# Nanobody substitutions against a Paenibacillus DinB-like protein

The starting design is a nanobody that sits against helices and an adjoining loop of its target, a DinB-like domain-containing protein from Paenibacillus. All structures and binding outcomes here are computed, not measured.

Target sequence: MDTTITRNNDEIRRNFELTLERYLQELELMSDAQLSYKPSDIEWSVGQMYQHLIQSAMKMHLANVRLCISADEDSGKKKNQGKTETGEAVFAQTSFPPIRIRVPASPEYTPLQPDGRESIIQGFNEVSDEMRRMELLLEGTTQECTLAHPSFGGLNAEEWFALVEMHYRHHFLQLERLKMAWEERVQR

Starting nanobody, numbered sequentially: EVQLVESGGGTVQPGGSLRLSCEVSGTNIIPLMHGWDRQAPGKQRELVATIITNGVEVYADSVKGRFAISRDKDKNTVYLEMNNLKPEDTAVYYCDVDYIDKKTKKVTTSWGQGTQVTVSS

The two are predicted to dock like this:
């Protein structure tokens, strides 16, 4: 069953840090114009994508780690739920499928352009600090509580933690497409 | 609105002890955990200790066996007992609370202003 190999939290945190380093290196190479460039009204800029990465980690994924590790075993509000078929597939292969990223059109979920590159750097540093904090908290706790992900179903604390790294790695595809769109704009 | 007020900082010699206190005020929250972070000049803020509402205590390796976190639920106060202090413990210590805001239903973190701890001969 779940005796198969799962990545430990130290490995997840280290892989996250490598991914984050790549995003920061790409940011250093970008002009402010490139950072804010939207290829179309229905696509995000790199800046908005970076804000999405920061906000999803801080406000959803790591918030849910906190909720799961704090859960009372007797709480009727937090039940152990199974994953959906999509969730089982994603976590079995430890990655999102390598297909197109569809940007939600909802203003509620559309990230704002960042105030500037320094705000992005600060936000990424905060996520990095939180990943290290959560790694330590997870070592100190054992949790069977799950919280529902809209697409993946019930995820426990370690799975919400792993999702941060998988989600960051997944957005490399979008980053590469946005870089190509900028290069095409500049050549025109 | 949640407010945190730290006290108990100061200057001590190596090997000394201090007790930090953090009074947490505010309504319409469901606490999840309380903690202490610290930040030394030129360094990243790091977790020192956390107490989860289910009773679990977690400590950074650098302070295990020397520091103890506790909470007095009746006084809404969180304590950090710091013993056998070393120069490398010199930092600003911040208390924090993670909670669910009952109005927004969101997990939120609030920090105090910080209290200075200086360990010097």
């Amino acid at each position: 069953m779940d005796t198969t190999i799962t990545r430990n939290n130290d490995e997840i945190r280290r892989n996250f840090e490598l991914t984050l380093e790549r995003y920061l290196q790409e940011l250093e190479l970008m002009s402010d114009a490139q950072l804010s460039y939207k290829p179309s009204d229905i696509e995000w800029s790199v800046g908005q994508m970076y804000q999405h990465l920061i906000q999803s980690a801080m406000k959803m994924h790591l918030a849910n780690v906190r909720l799961c590790i704090s859960a009372d075993e007797d709480s009727g509000k937090k039940k152990n739920q199974g994953k959906t078929e999509t969730g089982e597939a994603v976590f079995a292969q430890t990655s999102f499928p390598p297909i197109r990223i569809r940007v939600p059109a909802s203003p509620e979920y559309t990230p704002l352009q960042p105030d500037g590159r320094e705000s992005i750097i600060q936000g990424f540093n905060e996520v990095s600090d939180e990943m290290r904090r959560m790694e330590l908290l997870l070592e100190g706790t054992t949790q069977e509580c799950t919280l529902a992900h809209p697409s993946f179903g019930g995820l426990n604390a370690e799975e919400w933690f792993a999702l941060v790294e998988m989600h960051y790695r997944h957005h490399f595809l979008q980053l590469e497409r946005l870089k190509m769109a900028w290069e095409e704009r500049v050549q025109r | 609105e949640v407010q945190l007020v730290e006290s108990g900082g100061g200057t001590v010699q190596p090997g000394g002890s201090l007790r930090l206190s953090c009074e947490v005020s505010g309504t319409n929250i469901i606490p999840l955990m309380h903690g202490w972070d610290r930040q030394a000049p030129g360094k990243q803020r790091e977790l020192v200790a956390t107490i989860i509402t289910n009773g679990v205590e977690v400590y950074a390796d650098s302070v295990k066996g020397r520091f103890a976190i506790s909470r007095d639920k009746d006084k809404n106060t969180v304590y950090l007992e710091m013993n056998n202090l070393k120069p490398e413990d010199t930092a600003v210590y911040y208390c924090d609370v993670d909670y669910i805001d009952k109005k927004t239903k969101k997990v939120t973190t609030s920090w105090g202003q910080g209290t200075q701890v200086t360990v010097s001969s």

The binder's three variable loops, CDR1 to CDR3, cover target Ala63, Arg66, Leu67, Ile69 and Ser70. CDR2 and the framework also rest on a patch around target Leu136 and Leu137, while binder Asp37 and Asp98 form salt bridges with target Arg133 and Arg66, respectively.

Each mutant carries one binder substitution and is compared with the template, the best design so far.

## 1. V107G

Problem: What does V107G do in CDR3?

Solution: Predicted affinity decreases sharply. Val107 lies against target Ala63, Arg66 and Leu67, whereas the mutant cannot be placed reliably. Glycine has no side chain and probably leaves this largely nonpolar patch uncovered.

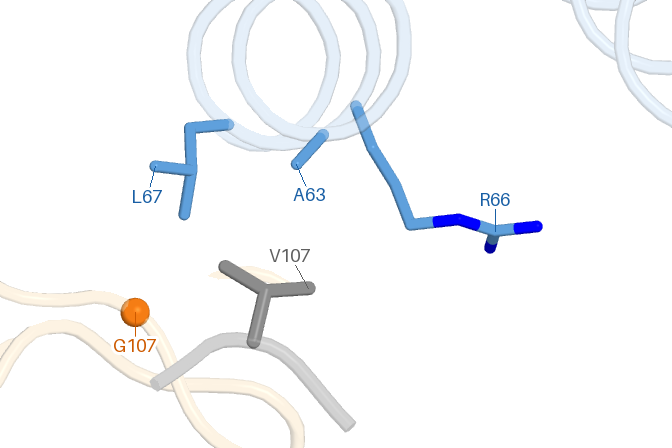
V107G beside target Ala63, Arg66 and Leu67, with the old residue gray, the new one orange and the target blue. Here and below, any dashes link polar atoms that lie close in one sampled model; the text goes by what most predictions agree on, which may be fewer bonds.

## 2. I52P

Problem: How does I52P in CDR2 fare?

Solution: The mutant is far less likely to bind, by the model. Ile52 packs against target Ile69 and Ser70, but no convincing complex emerges with proline, whose ring may distort the backbone.

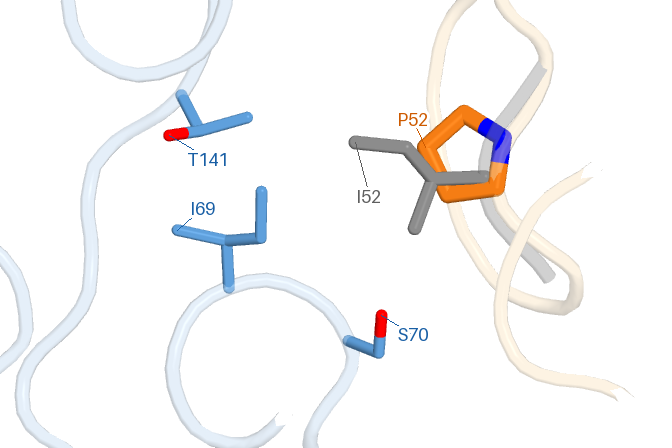
I52P overlaid on the template's pose, with target Ile69, Ser70 and Thr141.

## 3. D96L

Problem: What follows from D96L in CDR3?

Solution: Predicted binding is improved, and this mutant becomes the template. Asp96 has no consistent target partner, and leucine only grazes target Arg133. Elsewhere, binder Gln44 gains packing against target Arg132, while binder Val58 loses it against target Leu136. These contacts explain little, though the site may prefer a nonpolar residue.

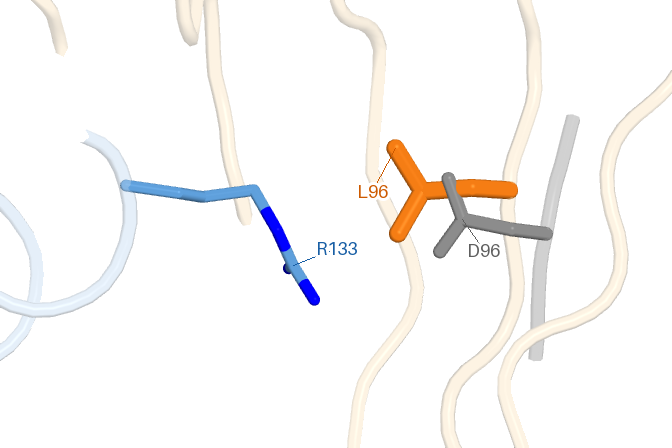
D96L beside target Arg133.

## 4. D98E

Problem: Does D98E in CDR3 make a difference?

Solution: The modelled interface deteriorates badly. In this template, Asp98 forms salt bridges with target Arg66 and Arg133. Glutamate keeps the charge yet yields no dependable pose, suggesting that its extra length does not fit.

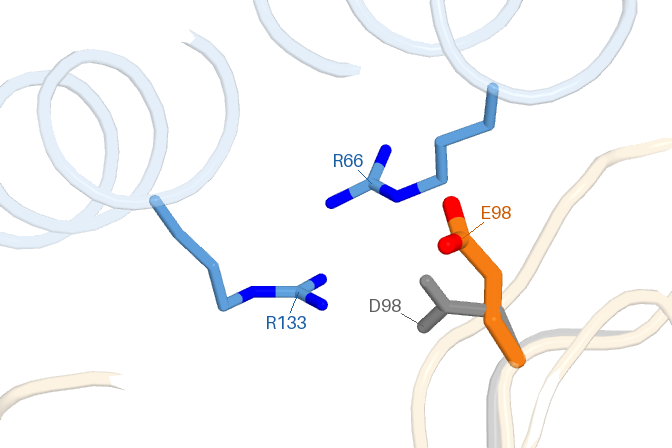
D98E overlaid on the template's pose, with target Arg66 and Arg133.

## 5. I100D

Problem: What happens with I100D in CDR3?

Solution: Predicted binding is essentially unchanged, and the template stays. Ile100 rests on target Leu67, which aspartate only brushes. This packing appears dispensable, perhaps because binder Leu32 and Val107 also cover that leucine.

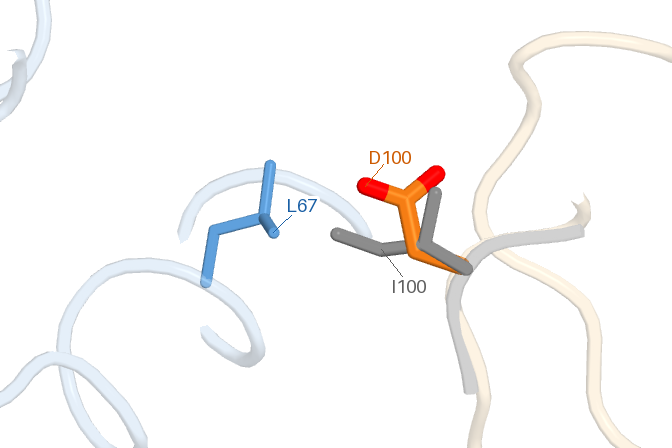
I100D beside target Leu67.

## 6. L96S

Problem: How does L96S in CDR3 compare?

Solution: The mutant is expected to be a weaker binder, so Leu96 stays. Serine hydrogen-bonds to target Arg133, but binder Gln44 loses a hydrogen bond to target Asp129, and binder Val58 trades target Gly140 for Leu136. Nonpolar bulk may matter more here than a direct polar contact.

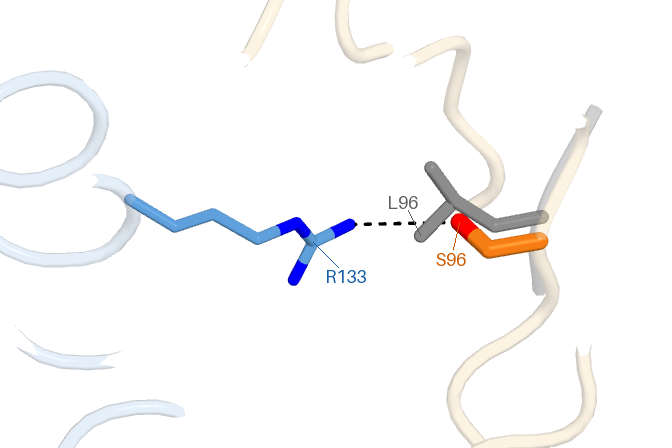
L96S beside target Arg133.

## 7. T109R

Problem: What is the effect of T109R in CDR3?

Solution: Predicted affinity increases, and the substitution is carried forward. Thr109 only skims target Arg66, whereas the longer arginine forms a salt bridge with target Glu130 and lies against target Arg133. These gains apparently outweigh the nearby positive charges of both target arginines and the loss of binder Gln44's contacts with target Asp129 and Arg132.

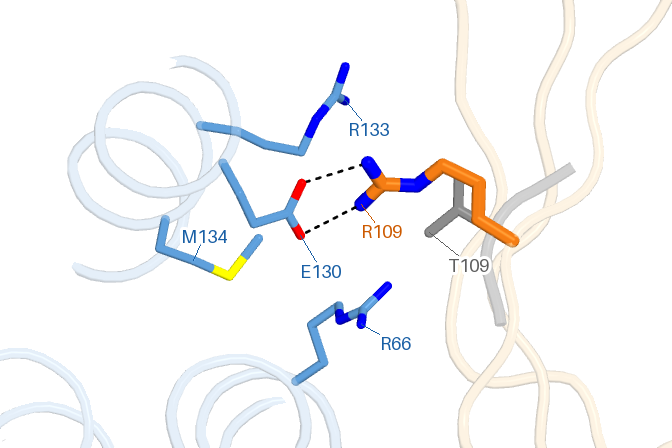
T109R among target Arg66, Glu130, Arg133 and Met134.

## 8. T50M

Problem: What does T50M do in CDR2?

Solution: Predicted binding is reduced, so Thr50 remains. Both side chains pack against target Leu137, leaving the result unexplained by contacts. The longer, more flexible methionine may be harder to accommodate.

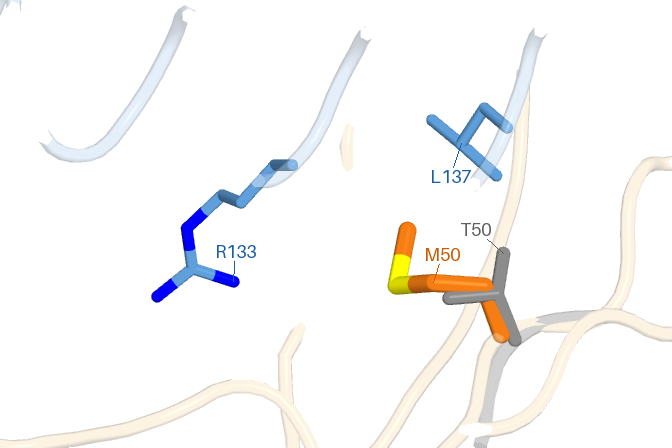
T50M beside target Arg133 and Leu137.

## 9. L32F

Problem: How does L32F in CDR1 fare?

Solution: The mutant is expected to be a much weaker binder. Phenylalanine keeps leucine's packing against target Leu67 and Ser70 and adds Arg66, but the backbone hydrogen bond to Ser70 disappears. Binder Met33, Ile52 and Arg109 lose packing against target Ile69, Ser70 and Arg133, respectively. Although binder Thr50 and Asp98 gain contacts, the ring seems to shift the nanobody into a poorer fit.

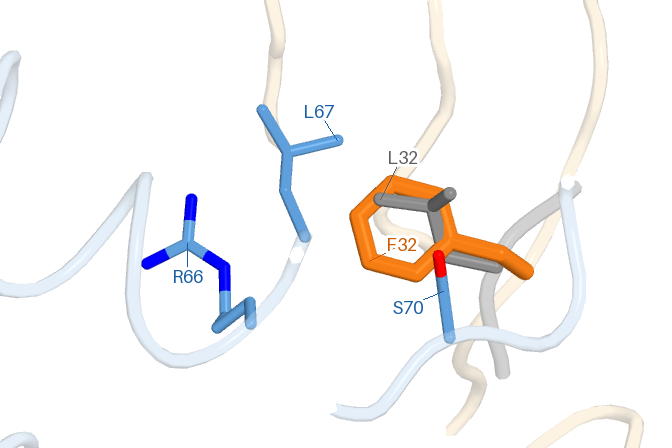
L32F beside target Arg66, Leu67 and Ser70.

## 10. D98Q

Problem: What follows from D98Q in CDR3?

Solution: Predicted affinity decreases steeply. Asp98 pairs with target Arg66, despite the like charge of nearby target Glu130, while the mutant has no reliable placement. Glutamine is longer and neutral, so together with D98E this points to a need for a short side chain, probably an acidic one.

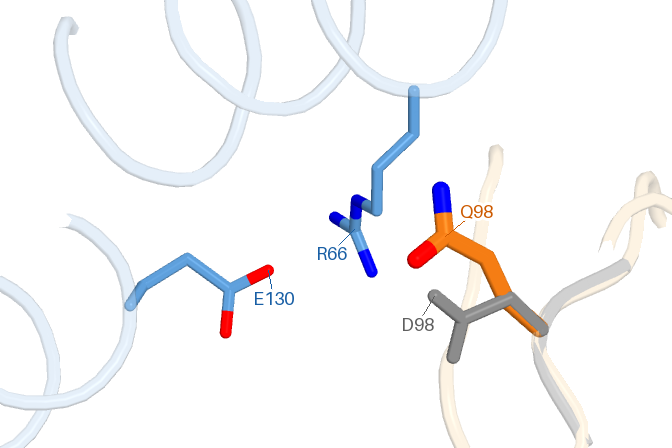
D98Q overlaid on the template's pose, with target Arg66 and Glu130.

## 11. I52V

Problem: What is the effect of I52V in CDR2?

Solution: The mutant is about as likely to bind, by the model, and the template keeps Ile52. Valine still meets target Ile69 and Ser70, though binder Met33 loses its packing against that isoleucine. A smaller branched side chain seems sufficient.

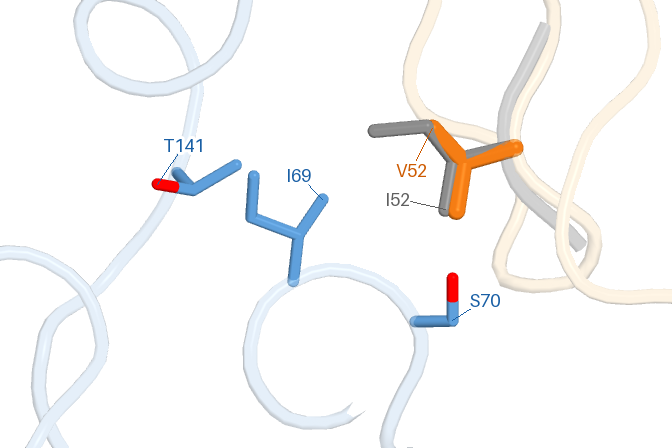
I52V beside target Ile69, Ser70 and Thr141.

## 12. V56K

Problem: What happens with V56K in CDR2?

Solution: The modelled interface improves, giving a new template. Val56 hardly reaches target Gly140 and Thr141. Lysine hydrogen-bonds to target Thr141 and to the backbone of target Leu137 and Glu139. Its amino group probably suits the carbonyl oxygens left exposed where the helix gives way to a loop.

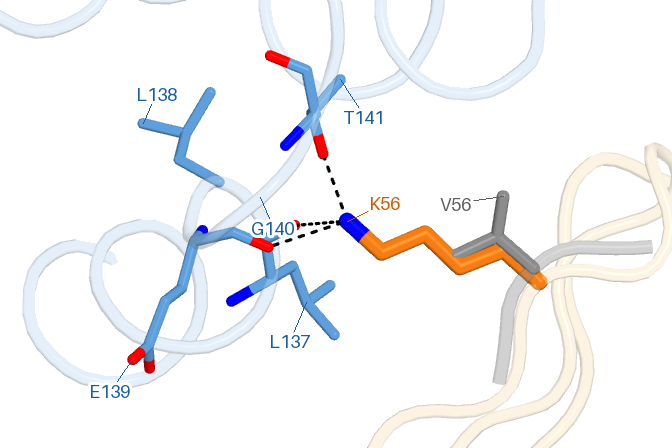
V56K beside target Leu137 through Thr141.

## 13. L96I

Problem: Does L96I in CDR3 make a difference?

Solution: Predicted affinity holds roughly steady, and Leu96 is retained. Either residue makes only glancing contact with target Arg133. Binder Asp98 no longer sits close to target Glu130, with no evident benefit. Given the aspartate and serine results, hydrophobicity seems more important here than exact shape.

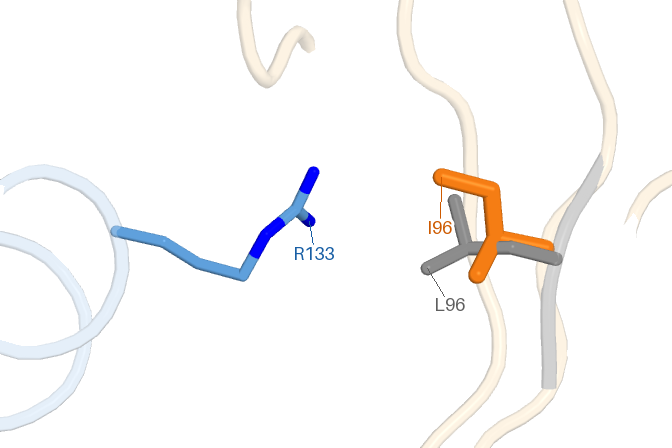
L96I beside target Arg133.

## 14. V58W

Problem: How does V58W in CDR2 compare?

Solution: Predicted binding is greatly reduced. Val58 nestles against target Leu136 and Leu137, but the mutant finds no trustworthy pose. Tryptophan is probably too bulky for this spot.

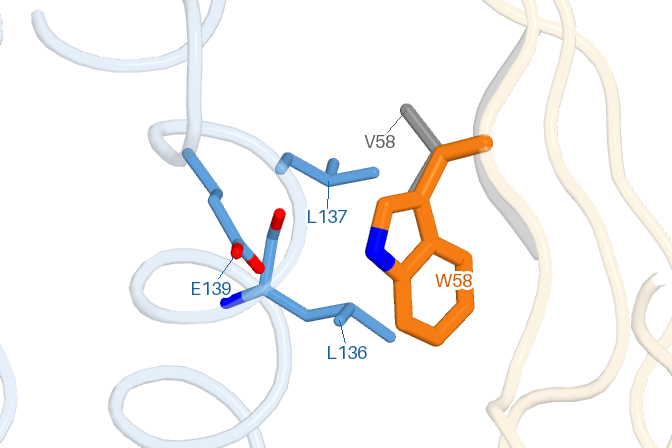
V58W overlaid on the template's pose, with target Leu136, Leu137 and Glu139.

## 15. L32Y

Problem: What does L32Y do in CDR1?

Solution: By the model, the mutant is much less likely to bind. Leu32 fits against target Leu67 and Ser70, whereas tyrosine leaves the complex uncertain. As with phenylalanine, an aromatic ring seems to crowd the site.

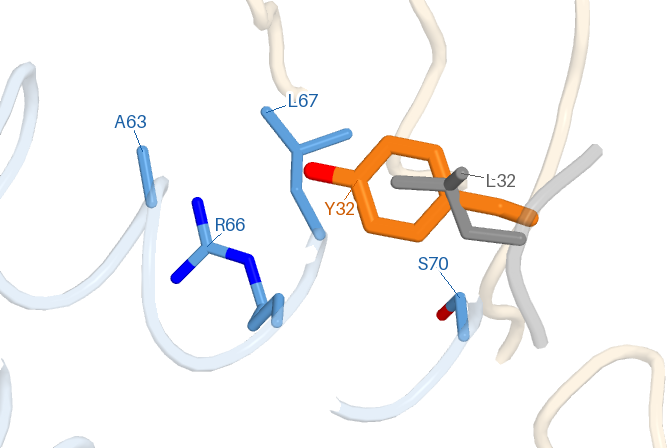
L32Y beside target Ala63, Arg66, Leu67 and Ser70.

## What the predictions favor

The best design combines D96L, T109R and V56K. It has a confidently modelled interface and is expected to be a much stronger binder than the start.

Final sequence: EVQLVESGGGTVQPGGSLRLSCEVSGTNIIPLMHGWDRQAPGKQRELVATIITNGKEVYADSVKGRFAISRDKDKNTVYLEMNNLKPEDTAVYYCLVDYIDKKTKKVTRSWGQGTQVTVSS

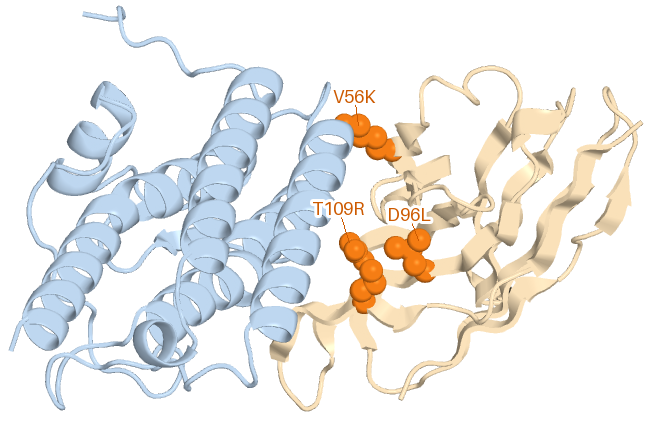
The final complex, with the target pale blue, the binder pale orange and side chains that differ from the start as orange spheres.

The predictions favor aliphatic side chains over the target helix from Ala63 to Ser70: binder Leu32, Val107, and isoleucine or valine at 52. Compact binder Thr50 and Val58 suit the patch around target Leu137, and binder position 96 does best with leucine or isoleucine.

Polar contacts appear to depend on reach. The model prefers the binder's short Asp98 for target Arg66, its long Arg109 for target Glu130, and its Lys56 for the target's helix end.

Binder position 100 tolerates aspartate. The predictions argue against aromatic rings at 32, methionine at 50, proline at 52, tryptophan at 58, small polar residues at 96, longer side chains at 98 and glycine at 107.